Interviewer: The target is a bacterial peptidyl-prolyl cis-trans isomerase: MITLQTTFGDIKLELDFEKAPKTAANFKQYAEDGFYNGTIFHRVIDGFMIQGGGMTEDMKEKDSRDPIENEADNGLANNTGTIAMARTMDPHSASAQFFINVKDNDFLNHTGKNTQGWGYCVFGKVVEGMDVVNKIKGVPTGNSGFHQDVPKEPVLINNVIVEG

The starting binder is a nanobody: QLQLVESGGGLVQAGGSLRLSCTASGFTYAMGWFRQGPGKEREFVASILVSRGRTYYADSVKGRFTISRDNAKNTLYLQMNSLKSEDTAVYYCAARKGSEYSPGPASYYWGKGTRVTVSS

This is the structural model for those sequences.
């Protein structure tokens, strides 16, 4: 169990070490290292997802470890309340940033090992605090430099509690 | 509307080298190269995070291709060494819409492509 203590309250996550072993272990290690402390949800789109874990409130990216293999072919779907890894153009480029789905986002699911179909690796789900997620998804947003959909008032991850 | 213009394609013998360029009409956080060989799907080749310079490569090109960017010129480069016949493709410049780590399957601006032919 991992708990994100945010400005809006706690979000409790259950990670899937069986279906996403490398991804779940990677997220747990960032949490144990205190990497997420002081980061924000920097990209928030109501009706889609809330994304965080890589940027501080001054919109600076924190240095992350080397990327991990994409495990999106694990059969887990990007349904409401699931947590998945953000990544770049390279399907194998996830590191620290994650997002929580606030809708069933079937178009993010793995359909094949190619540019269009690799998808985004789900590695857990919210088990408590969807009311907190729903508060965050609705905050006012705007642009910050070249970043879009940035909460106008920072939504901080103050601390992360790792149990077990 | 971000525009991407590729250049530098051509015919080259196996074992040779070629340098591709892509000039962007504006700022973007990530740029990369994709390619589409005859009868194949478009595949990832290499990318660079503009803000931090971190690079990523497909396994098939690691050690042979080098991606780089000249931030002052908004120009992306792909140095292709030790070329093989399987590198024959149309090479497309791509730029990421929005943030560097945006989820979404089709979040790119694309160039028109430049053809690379590697003869044996």
């Amino acid at each position: 169990m991992i708990t994100l203590q945010t400005t809006f309250g706690d979000i409790k996550l259950e990670l899937d070490f069986e279906k996403a072993p490398k991804t779940a272990a990677n997220f747990k290690q960032y949490a144990e290292d205190g990497f997420y402390n002081g980061t924000i949800f920097h990209r928030v789109i109501d009706g889609f997802m809330i994304q965080g874990g890589g940027m501080t409130e001054d919109m600076k990216e924190k240095d992350s470890r080397d990327p991990i293999e994409n495990e999106a072919d694990n059969g887990l779907a990007n349904n409401t309340g699931t947590i998945a890894m953000a990544r770049t153009m390279d399907p194998h480029s996830a590191s620290a940033q994650f997002f929580i789905n606030v809708k069933d986002n079937d178009f993010l699911n793995h359909t094949g090992k190619n540019t269009q179909g690799w998808g985004y690796c789900v590695f857990g789900k919210v088990v408590e605090g969807m009311d907190v997620v729903n508060k965050i998804k609705g905050v006012p947003t705007g642009n910050s430099g070249f970043h879009q959909d940035v909460p106008k008032e920072p939504v901080l991850i103050n601390n992360v509690i790792v149990e077990g | 509307q971000l525009q991407l213009v590729e250049s530098g394609g051509g015919l080259v013998q196996a074992g040779g080298s070629l340098r591709l360029s892509c000039t962007a009409s504006g700022f973007t956080y990530a740029m990369g190269w994709f390619r589409q060989g005859p009868g194949k799907e478009r595949e990832f080749v290499a990318s660079i995070l503009v803000s931090r310079g971190r690079t990523y490569y497909a396994d098939s090109v690691k050690g042979r291709f080098t991606i780089s960017r000249d931030n002052a010129k908004n120009t992306l480069y792909l140095q292709m060494n030790s070329l093989k016949s399987e590198d024959t493709a149309v090479y497309y410049c791509a730029a990421r819409k929005g943030s560097e780590y945006s989820p979404g399957p089709a979040s790119y601006y694309w160039g028109k492509g430049t053809r690379v032919t590697v003869s044996s």

Where do they meet?

Designer: Numbering each chain sequentially, without an antibody scheme, binder P103 sits in a pocket lined by target F48, M49, F99, L108 and Y120. Nearby target loops present E61, T88, M89 and F146. Every structure and outcome here is a computed estimate, not a measurement.

Interviewer: Binder R96 grazes target R87, T88, M89 and Y120. How would you describe the impact of R96D?

Designer: Strongly positive, the predictions say, and it becomes the working design. D96 only brushes target M89, while binder W110 gains contact with target T115 and binder R52 a salt bridge to target E61. An acid probably suits the neighborhood of target R87 better than another positive charge.

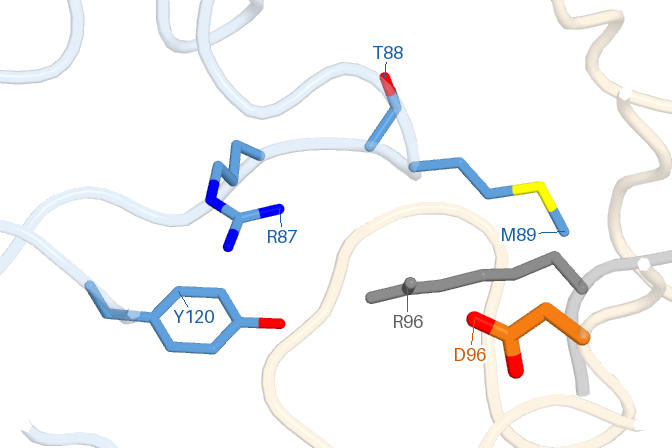
R96D, with the old side chain gray, the new one orange, and target R87, T88, M89 and Y120 blue. These views use one predicted model apiece and draw its polar contacts as dashes; a bond that most other predictions lack is treated as absent in the text.

Interviewer: Binder S51 touches target F146, and binder Y101 lies against target E61, R87, T88 and Q97. Does S51R/Y101R hold on more tightly?

Designer: Seemingly not; its predicted grip loosens. R51 keeps its contact, and R101 forms a salt bridge with target E61 but leaves R87. Losing the aromatic ring may hurt, though neither mutation is isolated.

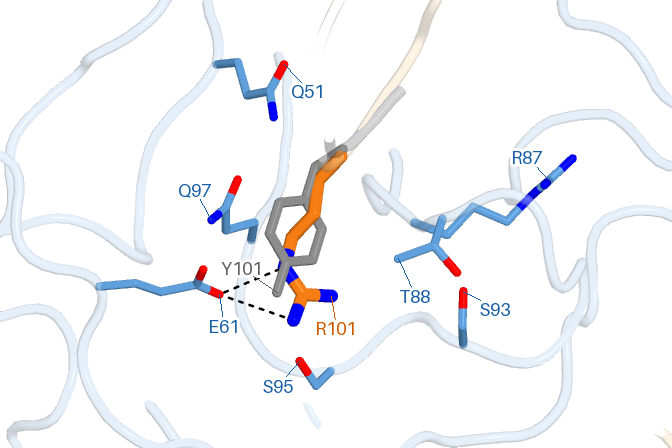
Y101R among target Q51, E61, R87, T88 and Q97.

Interviewer: Binder L49 rests on target T88. Does L49I bind better?

Designer: No, predicted binding is far worse. I49 still meets that threonine, so the contacts don't explain it. Perhaps branching closer to the backbone fits poorly.

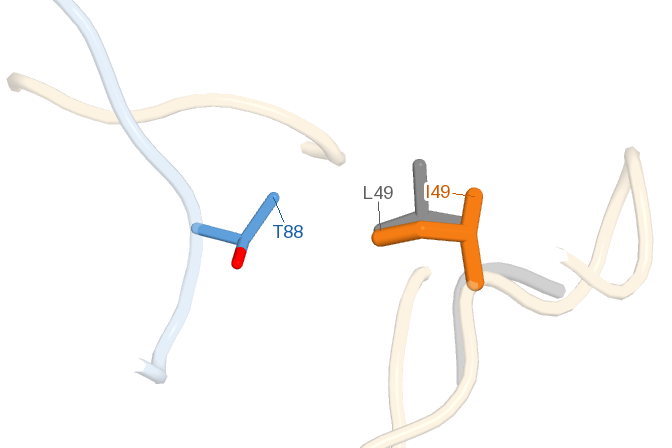
L49I beside target T88.

Interviewer: Binder Y29 leans on target F146 and hydrogen-bonds to its backbone. Is Y29N expected to keep, gain or lose binding?

Designer: Likely to keep it, though the working design retains tyrosine. N29 hardly reaches target F146, suggesting those contacts contribute little.

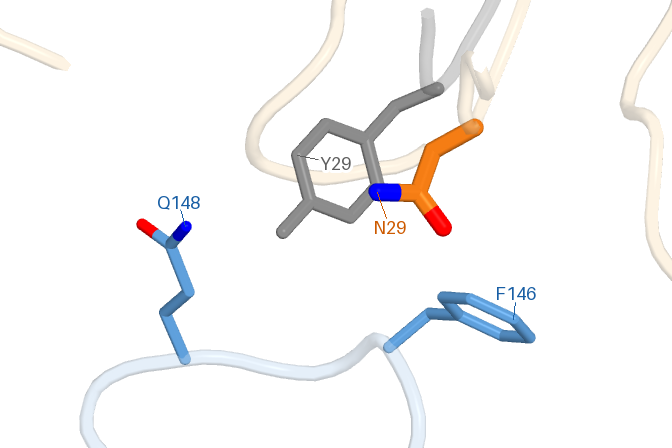
Y29N near target F146 and Q148.

Interviewer: Binder S51 touches target F146, while binder G98 has no steady partner. Should S51I/G98D be considered a gain-of-binding variant?

Designer: Yes, it gains predicted binding, and both mutations carry forward. I51 offers target F146 a hydrophobic surface, and the backbone of D98 hydrogen-bonds to target Q148. Either could help.

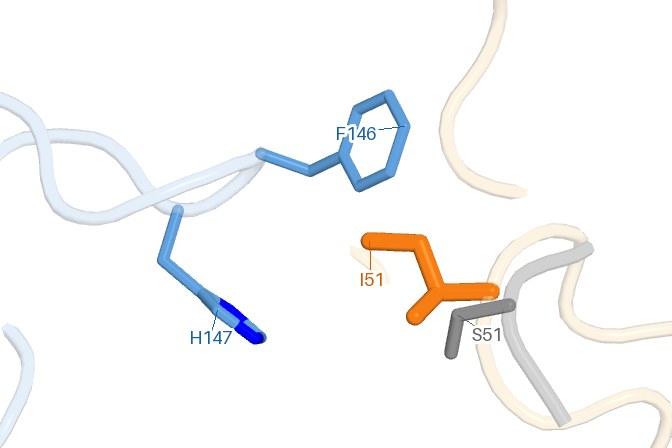
S51I beside target F146 and H147.

Interviewer: I51S/D98E alters those same partners of target F146 and Q148. Is it predicted to improve on the working design?

Designer: No, roughly equal, so I51 and D98 stay. S51 still touches target F146, and E98 skims target R43 and Q148. Since serine suffices here, the earlier gain may owe more to an acid at binder position 98.

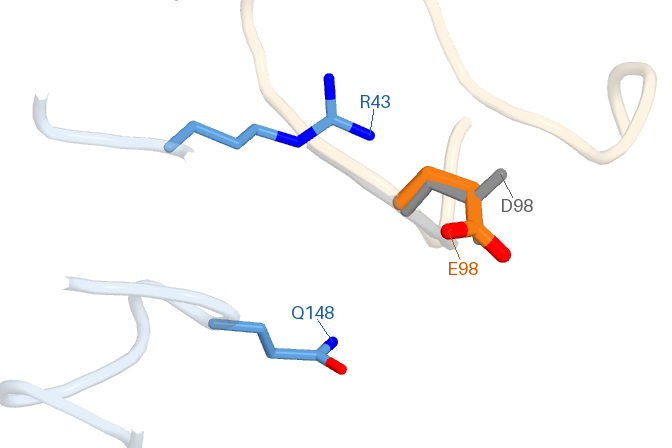
D98E near target R43 and Q148.

Interviewer: Binder D96 brushes target M89, and binder D98 bonds to target Q148. What is the impact of D96R/D98E?

Designer: Negative, by prediction. E98 trades its hydrogen bond for a salt bridge with target R43, while R96 settles on target M89 with its charge near that same arginine. Repulsion would fit the first variant's result, although both mutations could contribute.

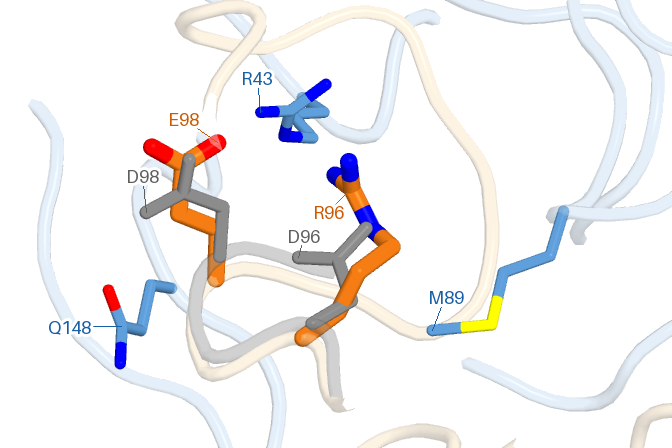
D96R/D98E with target R43, M89 and Q148.

Interviewer: Binder Y108 lies against target M89. Does Y108R tighten the hold?

Designer: Seemingly not; the modelled hold is much weaker. R108 still meets the methionine, but hydrogen bonds vanish from binder R42 to target T115 and from binder D98 to target Q148. A charged group probably suits methionine less than an aromatic ring does.

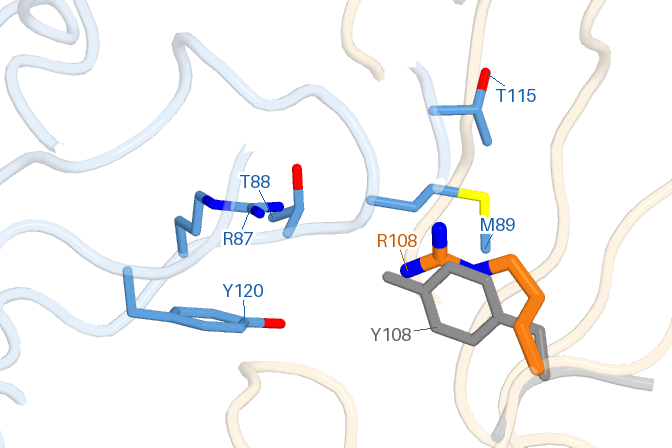
Y108R with target R87, M89 and T115.

Interviewer: Binder R52 forms a salt bridge with target E61. Does R52S make binding better?

Designer: Yes, predicted binding goes up, and the mutation joins the working design. S52 scarcely reaches target E61, but binder R54 gains a salt bridge to target D63, and binder A94 meets target M89. Removing one of two nearby arginines may let the other pair better with this acidic loop.

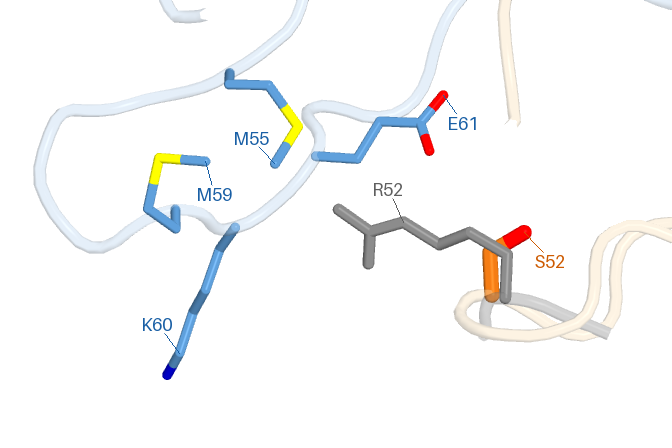
R52S near target M59, K60 and E61.

Interviewer: Binder Y29 now touches and hydrogen-bonds to target F146 and Q148. Would you expect Y29H to keep, gain or lose binding?

Designer: It is expected to keep it, and tyrosine stays. H29 preserves the bond to target F146's backbone and still touches Q148. As with asparagine, the position seems tolerant.

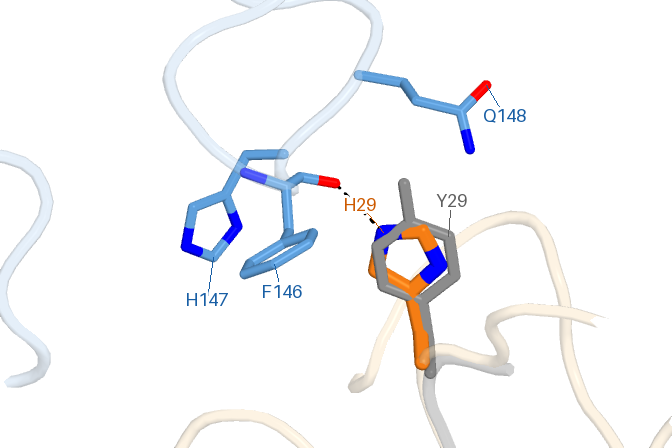
Y29H beside target F146, H147 and Q148.

Interviewer: Back to binder Y108, resting on target M89. Does Y108D count as a gain?

Designer: No, it loses predicted binding. D108 only grazes the methionine, and binder A94 loses its contact there too. With either charge faring worse, this spot seems to prefer a large, neutral side chain.

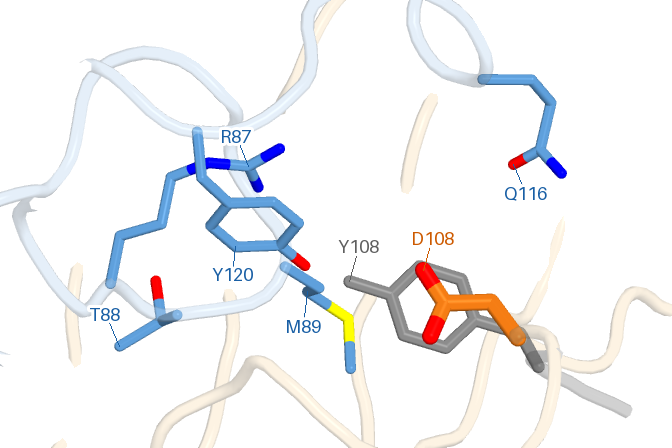
Y108D with target R87, M89 and Q116.

Interviewer: Binder S102 hydrogen-bonds to target Y120 and the backbone of target R87. Is S102F a predicted improvement?

Designer: No, a large step backward. F102 contacts target T88, M89 and Y120, but the hydroxyl's bonds disappear, as does binder Y101's backbone bond to target Q51. The bulky ring probably displaces the loop.

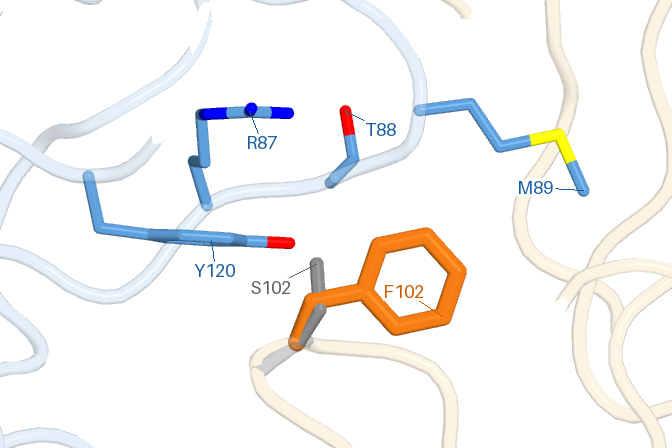
S102F among target R87, T88, M89 and Y120.

Interviewer: Binder P103 fills the hydrophobic pocket, its backbone bonded to target R43. How does P103V affect binding?

Designer: Negatively, the predictions suggest. V103 keeps target F48, F99 and L108 but loses M49, A86, Y120 and the hydrogen bond. Proline's ring likely both matches the pocket and holds the loop in shape.

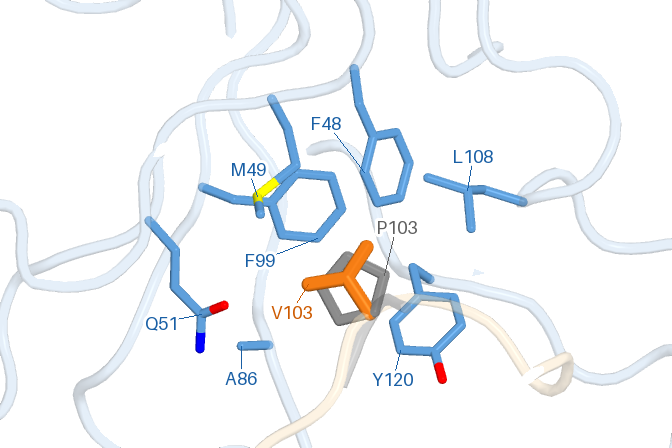
P103V among target F48, M49, A86, F99, L108 and Y120.

Interviewer: Binder D96 makes only glancing contact with target M89. Does D96I grip more tightly?

Designer: Seemingly not; its computed grip slackens. I96 sits more fully against the methionine, but binder Y101 and P105 lose contact with target T88 and F48, respectively. Aspartate outranks both isoleucine and arginine, so negative charge may matter more here than added packing.

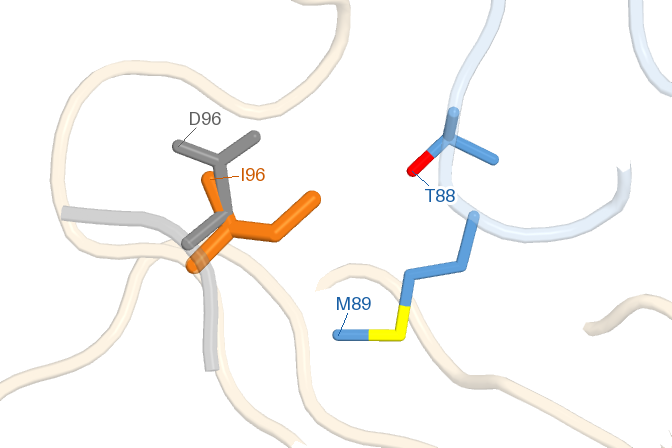
D96I beside target T88 and M89.

Interviewer: Binder G104 lightly touches target R43, F48 and F107. Does G104L bind better?

Designer: No, it is predicted to bind worse. L104 merely skims target F107, L108 and Y120, and binder P103 loses target A86. Glycine probably lets the neighboring proline seat fully.

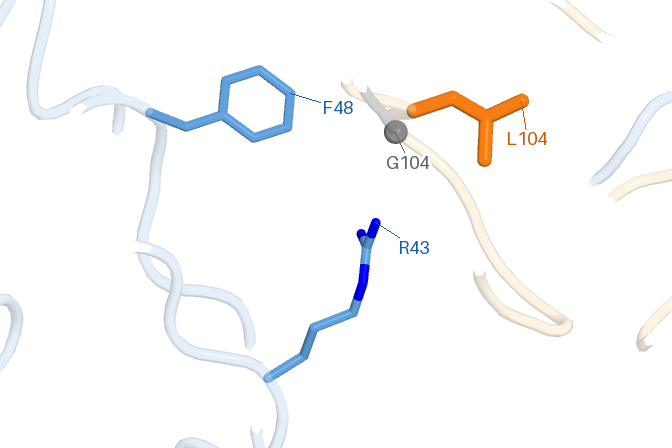
G104L near target R43 and F48.

Interviewer: Which design ranks highest overall?

Designer: S51I/R52S/R96D/G98D, which ranks far above the start and has a confidently predicted interface: QLQLVESGGGLVQAGGSLRLSCTASGFTYAMGWFRQGPGKEREFVASILVISGRTYYADSVKGRFTISRDNAKNTLYLQMNSLKSEDTAVYYCAADKDSEYSPGPASYYWGKGTRVTVSS

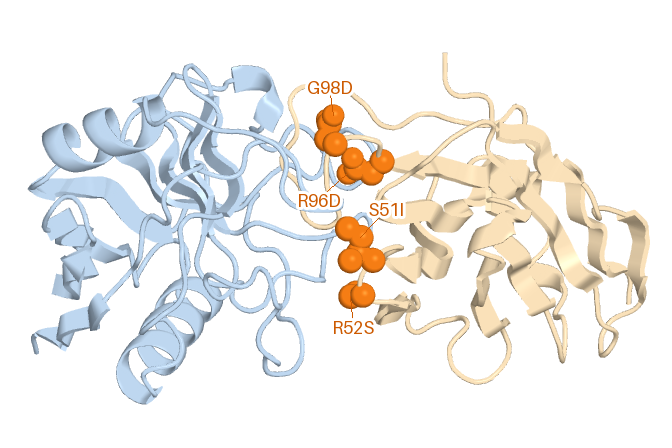
The final complex, with the target pale blue, the binder pale orange and the side chains that differ from the start as orange spheres.

Interviewer: What does this target want from a binder?

Designer: The predictions favor a loop that places proline at 103 in the hydrophobic pocket, flanked by a small hydrogen-bonding serine at 102 and glycine at 104. Tyrosine at 101 may help too, though its replacement comes only in a pair. Outside the pocket, they favor tyrosine at 108 against target M89 and leucine at 49 against target T88.

For charge, they favor aspartate at binder position 96 and probably an acid at 98, near the target's arginines, with serine at 52 leaving binder R54 to pair with target E61 and D63. Binder positions 29 and, less certainly, 51 allow some variety. They argue against bulk at 102 or 104, valine at 103, charge at 108, arginine or isoleucine at 96, and even the conservative swap to isoleucine at 49.